# Designing an antibody Fv against an Actinomadura DUF4351 protein

The target is a DUF4351 domain-containing protein from Actinomadura, possibly one domain of it: MKTESRWYSETANAWIAEGEIKGEIRILFRILANRGIELTEEQRRRIDECMDPELVEAWADRALTVSTADELFA

The starting Fv, numbered sequentially along each chain: VH: EVQLVESGGGLVQPGGSLRLSCAASGFTSEYAYFHWVRQAPGKGLEWVASIRIYRGDTYYADSVKGRFTISADTSKNTAYLQMNSLRAEDTAVYYCARRDLDLSKFRRSEYWGQGTLVTVSS VL: DIQMTQSPSSLSASVGDRVTITCRASQSIGYYLAWYQQKPGKAPKLLIYSASILYSGVPSRFSGSRSGTDFTLTISSLQPEDFATYYCQQFYESSGNYGTFGQGTKVEIK

Predicted structure:
């Protein structure tokens, strides 16, 4: 009972933290779409799987100025 | 090869000020952080301050807020730590660290200096 | 503020032993956790970032894992050069508490 309750609480906290990075990734994709920058399926997948939020933030910053997906990853 | 060299440490009286510098040499990414981490003699690592240089965001440990200021000069690839109102408990080796983000390779690189000693005593 | 509680504070082990060090975060930090090694008189060296990603050049006997707010560094077969102090560090952005360290674990030869 206590152990299961602790497990649920810890799992929910992990999902909340993971949800933050997914939110940041969603924002990155919205920026790229608004700027007409198309990603390949592989590029999109690699970003979707990213577990480093500081890297996602850096891509979002660069996405404001680049013209192509290749420049985003240059 | 990226290298970090800290400077500016020394002996200072309580209430005094020092400015530490961390010069990065070699190629470095614009998407980077500088960190200051200190270690008092015989003690563990204590994070002091960080700056995300491409956005200018700064972060401070509670123990130094209002007394220390981190800054960076991107034209010189150098970070600074302005330390005011120094106390005996600020005595430590101060390390500079730099984290570079590689947007093309989906990874990071991290570099540490060798540290500079700050001694605060009468 | 996020506090990192590291255990044990020290341990003794023999070459070849499997060593396990843990950190617990006071709140969820997701995968925003790094492990460092430090030898006396030297700067820390990054071993693991994002909880489980092995840093370039670090031997594969080092690994990291996460279960909720509990994080584990494992050395599968301890080598003579692994006697050092190990630290975890969180880098989850919160109200300015970006980079706090655990207290450290000293790994000594038995």
């Amino acid at each position: 009972m206590k152990t299961e309750s602790r497990w649920y609480s810890e799992t929910a906290n992990a999902w909340i933290a993971e949800g933050e990075i997914k939110g940041e990734i969603r924002i990155l994709f919205r920026i790229l779409a608004n700027r007409g920058i198309e990603l390949t399926e592989e590029q999109r997948r690699r970003i979707d799987e990213c577990m480093d939020p500081e890297l996602v933030e850096a891509w979002a910053d660069r996405a404001l100025t680049v013209s192509t997906a290749d420049e985003l990853f240059a | 090869e990226v290298q970090l060299v800290e400077s500016g440490g020394g002996l200072v009286q309580p209430g005094g000020s020092l400015r530490l510098s961390c010069a990065a040499s070699g190629f470095t990414s614009e998407y980077a952080y500088f960190h200051w981490v200190r270690q008092a003699p015989g003690k563990g690592l204590e994070w002091v301050a960080s700056i995300r240089i491409y956005r200018g965001d700064t972060y401070y440990a509670d123990s130094v807020k209002g007394r220390f200021t981190i800054s960076a000069d991107t034209s010189k690839n150098t970070a600074y730590l302005q330390m005011n109102s120094l106390r005996a408990e600020d005595t430590a080796v101060y390390y500079c660290a730099r984290r570079d983000l590689d947007l093309s390779k989906f990874r990071r690189s991290e570099y540490w200096g060798q540290g500079t000693l700050v001694t605060v005593s009468s | 503020d996020i506090q990192m509680t590291q255990s044990p504070s020290s341990l003794s082990a023999s070459v070849g032993d499997r060593v396990t060090i843990t950190c617990r975060a006071s709140q969820s930090i997701g995968y925003y956790l790094a492990w460092y090694q430090q030898k006396p008189g030297k700067a820390p060296k990054l071993l693991i970032y994002s909880a489980s990603i092995l840093y370039s050049g670090v031997p594969s006997r080092f690994s990291g894992s996460r279960s909720g707010t509990d994080f584990t560094l494992t050395i599968s077969s301890l080598q003579p050069e692994d006697f050092a102090t190990y630290y975890c560090q969180q880098f989850y952005e919160s109200s300015g508490n970006y980079g706090t360290f655990g207290q450290g674990t000293k790994v000594e030869i038995k």

All structures and effects on binding are computed estimates, untested by experiment.

## The aromatic and acidic patches

What follows from tyrosine in place of VH Phe106, which rests against target Arg46, Ile47, Trp59 and Phe73, plus methionine in place of VL Ile29, which has no stable target contact?

The mutant ranks better and becomes the parent, the design that receives further substitutions. VH Tyr106 keeps every partner but Ile47, while VL Met29 stays uninvolved. A hydroxyl may suit this partly polar site, though neither substitution is tested alone.

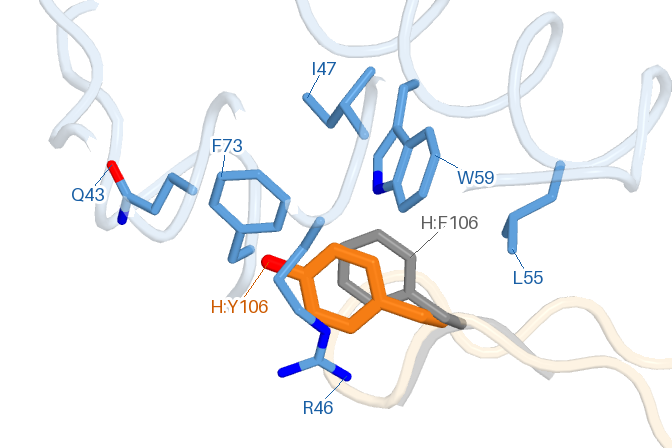
Tyrosine (orange) in place of VH Phe106 (gray), with target residues including Arg46, Trp59 and Phe73 (blue). Throughout, dashed lines are the polar contacts of just the one model drawn; a bond that most other predictions lack is treated as absent in the text.

VH Tyr31 contacts target Ala58 and Arg62 and hydrogen-bonds to Asp61. What if glutamate replaces it, VH Tyr106 reverts to phenylalanine, and aspartate replaces VL Glu93, near target Glu57?

Predicted affinity falls sharply, so the parent stays. VH Glu31 forms a salt bridge with target Arg62 but loses Asp61, which pairs with VH Arg52 instead. Losing the tyrosine's ring and hydrogen bond plausibly outweighs the new charge pairs.

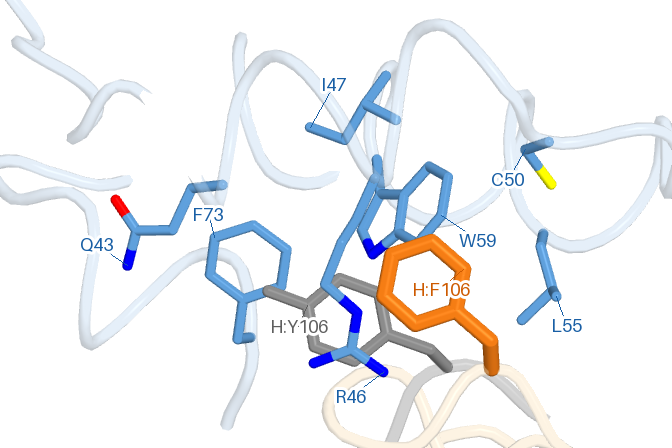
Phenylalanine in place of VH Tyr106, near target Arg46, Ile47 and Trp59.

Target Glu54 touches VH Tyr33 and Leu101 and forms a salt bridge with VH Arg99. How does a mutant fare with histidine in place of Tyr33, tyrosine in place of Arg99 and isoleucine in place of Leu101?

It comes out far behind in the prediction, with no reliable placement on the target. Removing a positive partner from Glu54 while reshaping its surroundings is a likely cause.

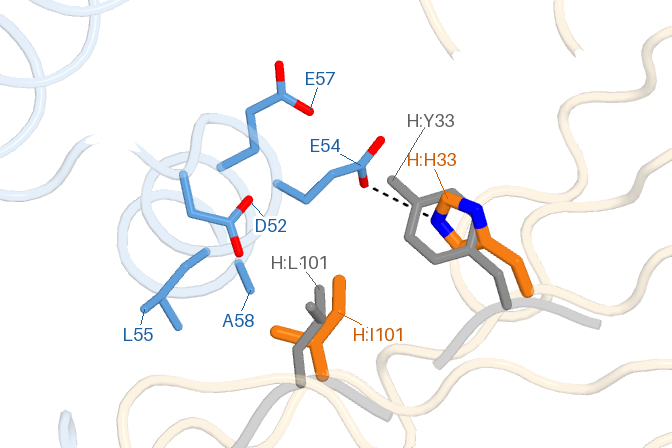
Isoleucine and histidine in place of VH Leu101 and Tyr33, near target Glu54 and Leu55.

What about arginine in place of VH Tyr31, the partner of target Asp61, with leucine in place of VH Arg108, which pairs with target Asp52 and Glu54?

By the model, this mutant is far less likely to bind, and its position is unresolved. Leucine cannot balance the acidic pair, and an arginine on another loop probably cannot compensate.

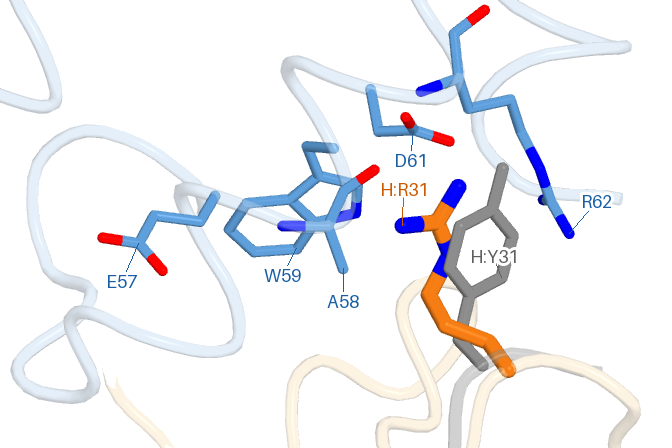
Arginine in place of VH Tyr31, overlaid on the parent's pose near target Asp61 and Arg62.

Suppose aspartate replaces VH Tyr54, which lies against target Ala58 and Asp61, glycine replaces VL Phe91, which touches target Glu54, and VH Tyr106 reverts to phenylalanine. What happens?

The mutant ranks far worse and yields no dependable complex. Aspartate may repel Asp61, and glycine may leave a gap beside Glu54.

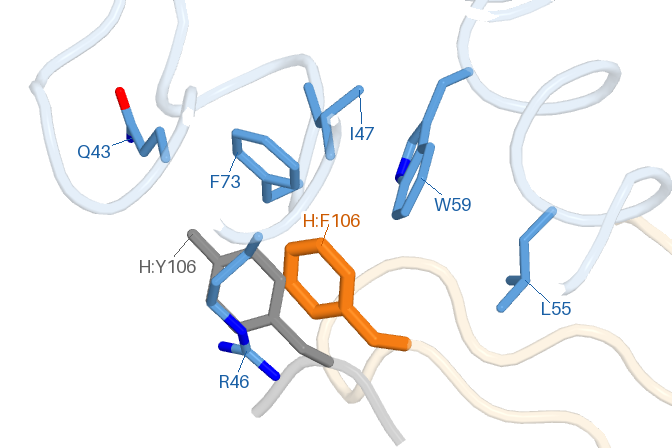
Phenylalanine in place of VH Tyr106, beside target Arg46, Trp59 and Phe73.

## The rim and the VL loops

VH Asp102 only grazes target Leu55, and VL Ser94 makes no lasting contact. What do serine in place of Asp102 and threonine in place of Ser94 do?

They are expected to reduce affinity. Their own contacts are unchanged, but VH Tyr31 loses its hold on target Asp61. The effect may be indirect, since the local contacts do not explain it.

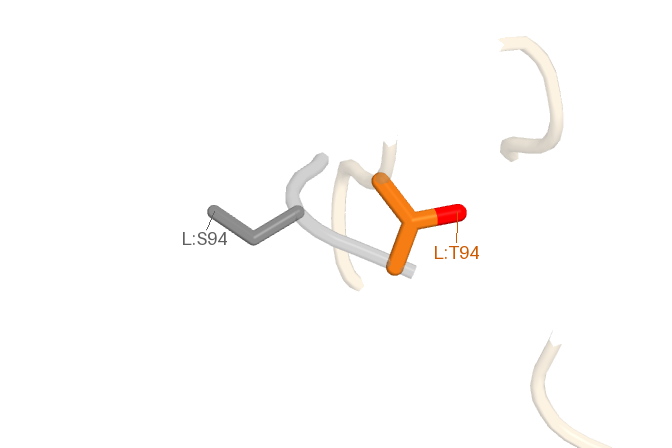
Threonine in place of VL Ser94, with the parent overlaid on the new pose and no target residue close enough to draw.

VH Leu101 touches target Glu54, VL Gly30 skims target Gly19, and VL Ile53 covers target Met51 and Asp52. What if they become isoleucine, leucine and proline, respectively?

The mutant falls far behind in the prediction. The Fv shifts: VH Ile101 meets target Leu55, VL Leu30 reaches target Glu20, and VL Pro53 only brushes Met51. VH Tyr31 again loses target Asp61, suggesting that the new contacts come at the expense of more useful ones.

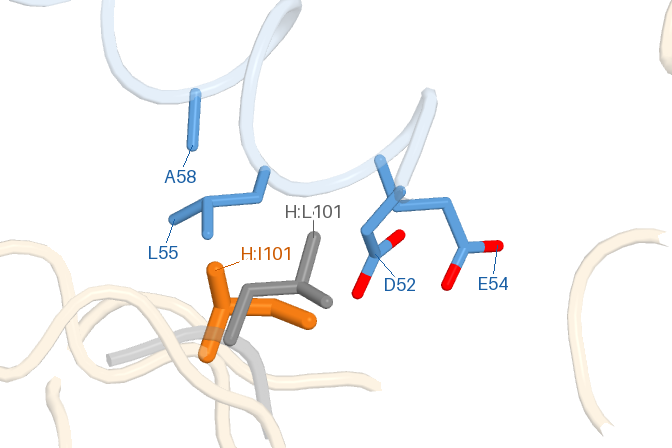
Isoleucine in place of VH Leu101, near target Glu54 and Leu55.

VH Tyr54 sits against target Ala58 and Asp61, VH Ser104 lightly touches target Phe73 and Ala74, and VL Tyr92 just reaches target Ile16. How do asparagine, proline and histidine fare in their respective places?

They rank far worse, with no trustworthy pose to inspect. Asparagine lacks the ring's broad surface, and proline could distort CDR-H3 by restricting its backbone.

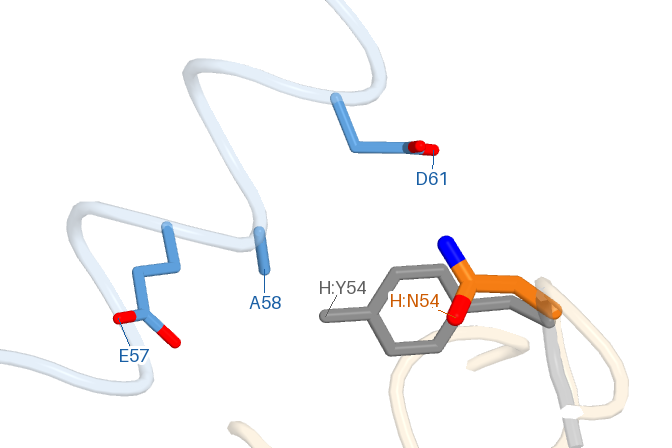
Asparagine in place of VH Tyr54, overlaid on the parent's pose near target Ala58 and Asp61.

What comes of leucine in place of VL Phe91, beside target Glu54, together with phenylalanine in place of VH Tyr106, beside target Trp59?

Affinity is expected to drop steeply. VH Phe106 regains target Ile47, but VL Leu91 loses Glu54, VH Tyr31 loses target Asp61, and VH Leu103 loses target Leu55. The VL ring may help position the VH loops, although the reversion could share the blame.

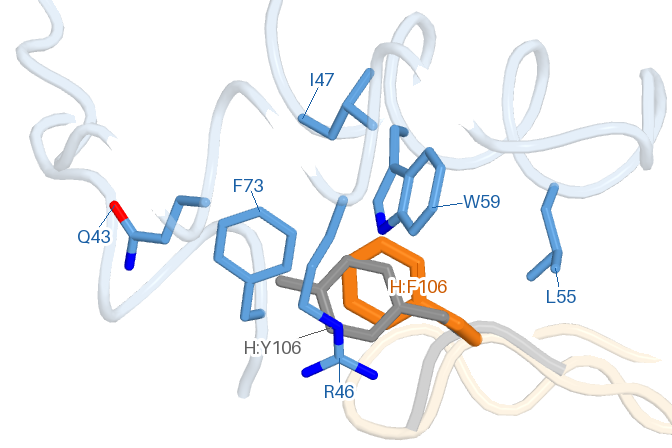
Phenylalanine in place of VH Tyr106, among target Ile47, Trp59 and Phe73.

## Around target Trp59 and Arg62

VH Leu103 nestles among target Leu55, Ala58, Trp59 and Arg62, with a backbone hydrogen bond to Trp59. What does isoleucine do here, combined with leucine in place of VL Gly30, near target Gly19?

The model finds binding much less likely and cannot settle on a pose. Isoleucine branches nearer the backbone and may fit poorly. However, VL Leu30 also appears in an earlier losing mutant, so either could be responsible.

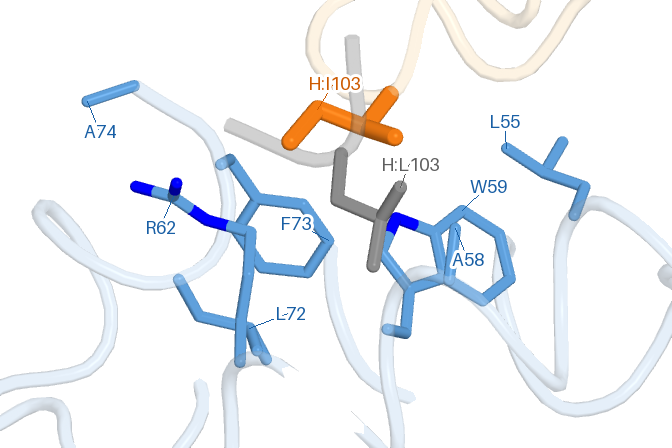
Isoleucine in place of VH Leu103, near target Leu55, Trp59 and Arg62.

What is the effect of alanine in place of VH Tyr54, against target Ala58 and Asp61, and histidine in place of VH Tyr106, against target Arg46, Trp59 and Phe73?

The mutant ranks far worse, and its arrangement on the target is uncertain. Both side chains shrink, probably sacrificing packing at separate sites.

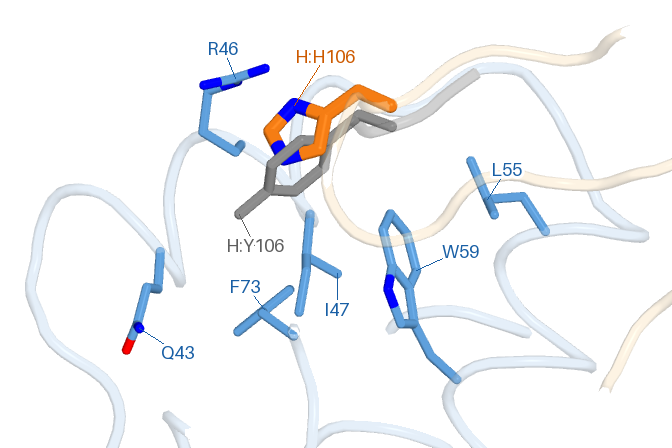
Histidine in place of VH Tyr106, overlaid on the parent's pose near target Arg46 and Trp59.

How about tryptophan in place of VH Leu103, next to target Trp59, with asparagine in place of VL Ile53, over target Met51 and Asp52?

This pair comes out far behind in the prediction, without a credible pose. Tryptophan may be too bulky for the leucine's space, while polar asparagine may be a poor partner for methionine.

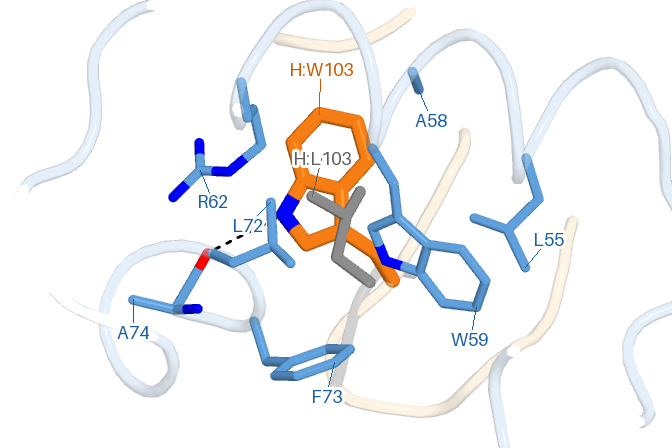
Tryptophan in place of VH Leu103, near target Trp59, Arg62 and Phe73.

## The CDR1 loops and their neighbors

What if isoleucine replaces VH Tyr31, hydrogen-bonded to target Asp61, and methionine replaces VH Lys105, in glancing contact with target Arg46?

The substitutions are expected to reduce affinity greatly. VH Ile31 retains only target Arg62, and VH Met105 has no stable contact. VH Arg55 now pairs with Asp61, and VH Ser104 gains a backbone hydrogen bond to target Phe73, but these apparently cannot make up for the tyrosine and nearby packing losses.

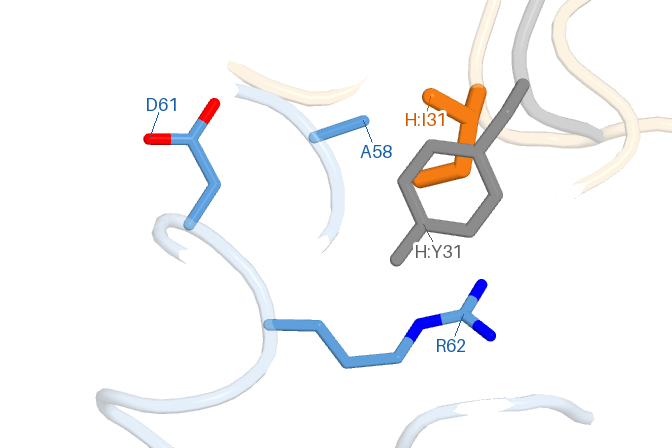
Isoleucine in place of VH Tyr31, near target Ala58, Asp61 and Arg62.

VH Glu30 forms a salt bridge with target Arg62, VH Ser104 grazes target Phe73 and Ala74, and VL Tyr32 touches target Pro53 and hydrogen-bonds to Glu24. What happens with tryptophan, glycine and valine in their respective places?

The mutant comes out ahead in the prediction and becomes the parent. VH Trp30 has no stable contact, VH Gly104 skims Phe73, and VL Val32 skims Pro53, against which VL Tyr31 now settles. These contacts do not readily explain the gain, but they suggest that the lost salt bridge and hydrogen bond are dispensable.

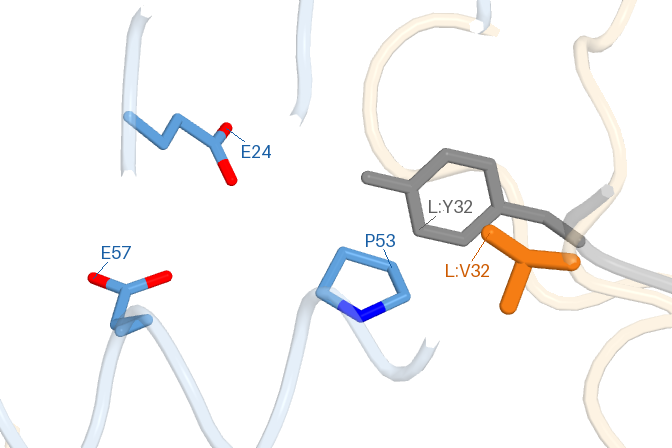
Valine in place of VL Tyr32, near target Glu24, Pro53 and Glu57.

In this parent, VH Tyr31 still engages target Asp61, VH Tyr33 touches target Glu54, and VH Arg108 bridges target Asp52 and Glu54. What if they become arginine, histidine and glycine, respectively?

The mutant ranks far worse and cannot be placed reliably. As with leucine earlier, replacing VH Arg108 removes a charge that probably anchors the acidic patch, though both mutants also carry VH Arg31.

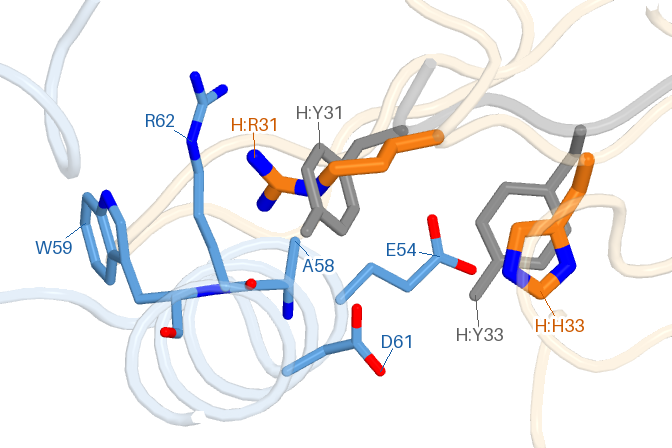
Arginine and histidine in place of VH Tyr31 and Tyr33, overlaid on the parent's pose near target Glu54 and Asp61.

What follows from tryptophan in place of VH Tyr33, against target Glu54, and arginine in place of VH Gly104, at the edge of target Phe73?

Binding is far less likely by the model, which offers no convincing complex. Both residues grow, so crowding is a reasonable guess.

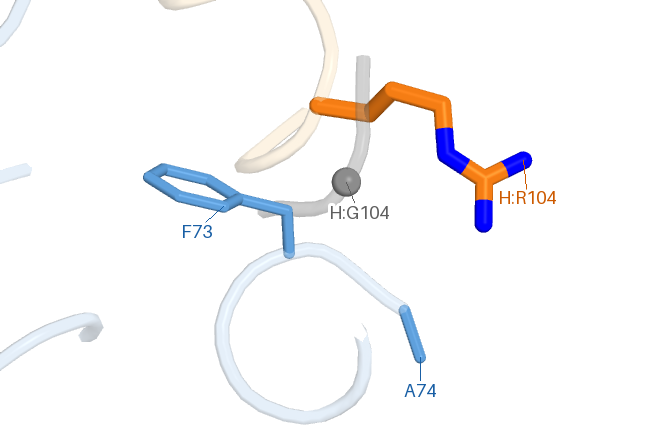
Arginine in place of VH Gly104, near target Phe73 and Ala74.

How does serine in place of VH Tyr106, against target Arg46, Trp59 and Phe73, fare with phenylalanine in place of VL Tyr31, against target Pro53?

The mutant ranks far worse. The Fv shifts, VH Ser106 loses Phe73, and VL Phe31 leaves Pro53, although VH Gly104 gains a backbone hydrogen bond to Arg46. Serine is probably too short to fill the ring's space.

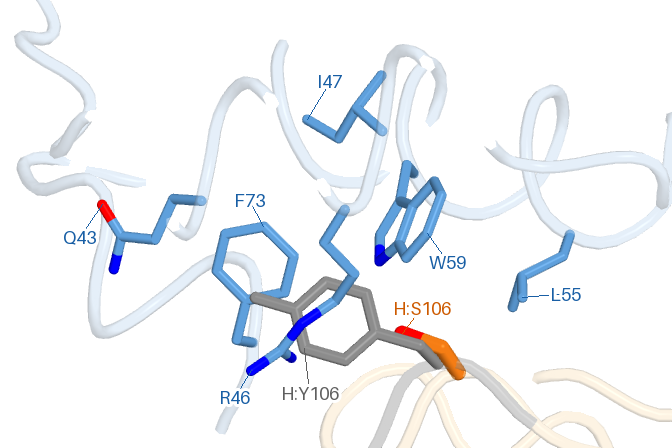
Serine in place of VH Tyr106, near target Arg46, Trp59 and Phe73.

## The whole interface

The best design carries VH Trp30, Gly104 and Tyr106 with VL Met29 and Val32. It ranks far better than the start, and its interface is predicted with moderate confidence.

Its sequence: VH: EVQLVESGGGLVQPGGSLRLSCAASGFTSWYAYFHWVRQAPGKGLEWVASIRIYRGDTYYADSVKGRFTISADTSKNTAYLQMNSLRAEDTAVYYCARRDLDLGKYRRSEYWGQGTLVTVSS VL: DIQMTQSPSSLSASVGDRVTITCRASQSMGYVLAWYQQKPGKAPKLLIYSASILYSGVPSRFSGSRSGTDFTLTISSLQPEDFATYYCQQFYESSGNYGTFGQGTKVEIK

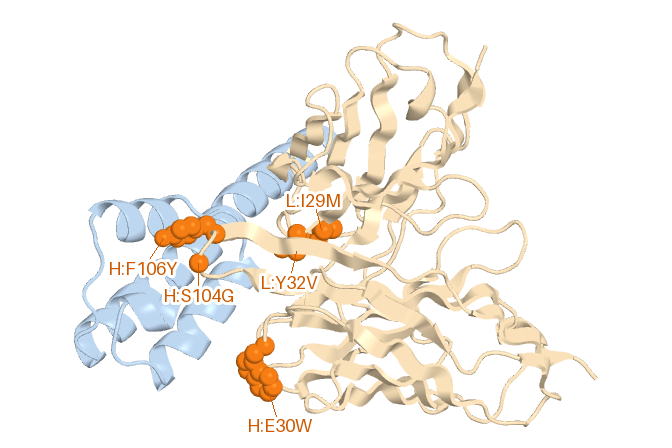
The final complex, with the target pale blue, the binder pale orange and side chains that differ from the start as orange spheres.

Because the substitutions come in groups, preferences at single positions are inferences. Around target Trp59, the predictions favor leucine at VH 103 and an aromatic ring, preferably tyrosine, at VH 106. Along target Ala58 and Asp61, they favor tyrosines at VH 31 and 54, the first supplying a hydrogen bond.

For the acidic surface, they favor positive charge supported by packing. VH Arg99 and Arg108 serve the target's Asp52 and Glu54 patch, flanked by VH Tyr33 and Leu101, while VH Arg52 and Arg55 pair with target Glu57. They also favor keeping VL Tyr31 by target Pro53, VL Ile53 by target Met51, and the ring of VL Phe91.

The predictions disfavor shrinking these rings, removing VH Arg99 or Arg108, reshaping VH Leu103 and putting proline in the contacting loops. They leave more room for change at VH 30 and VL 29 and 32, and for a small residue at VH 104.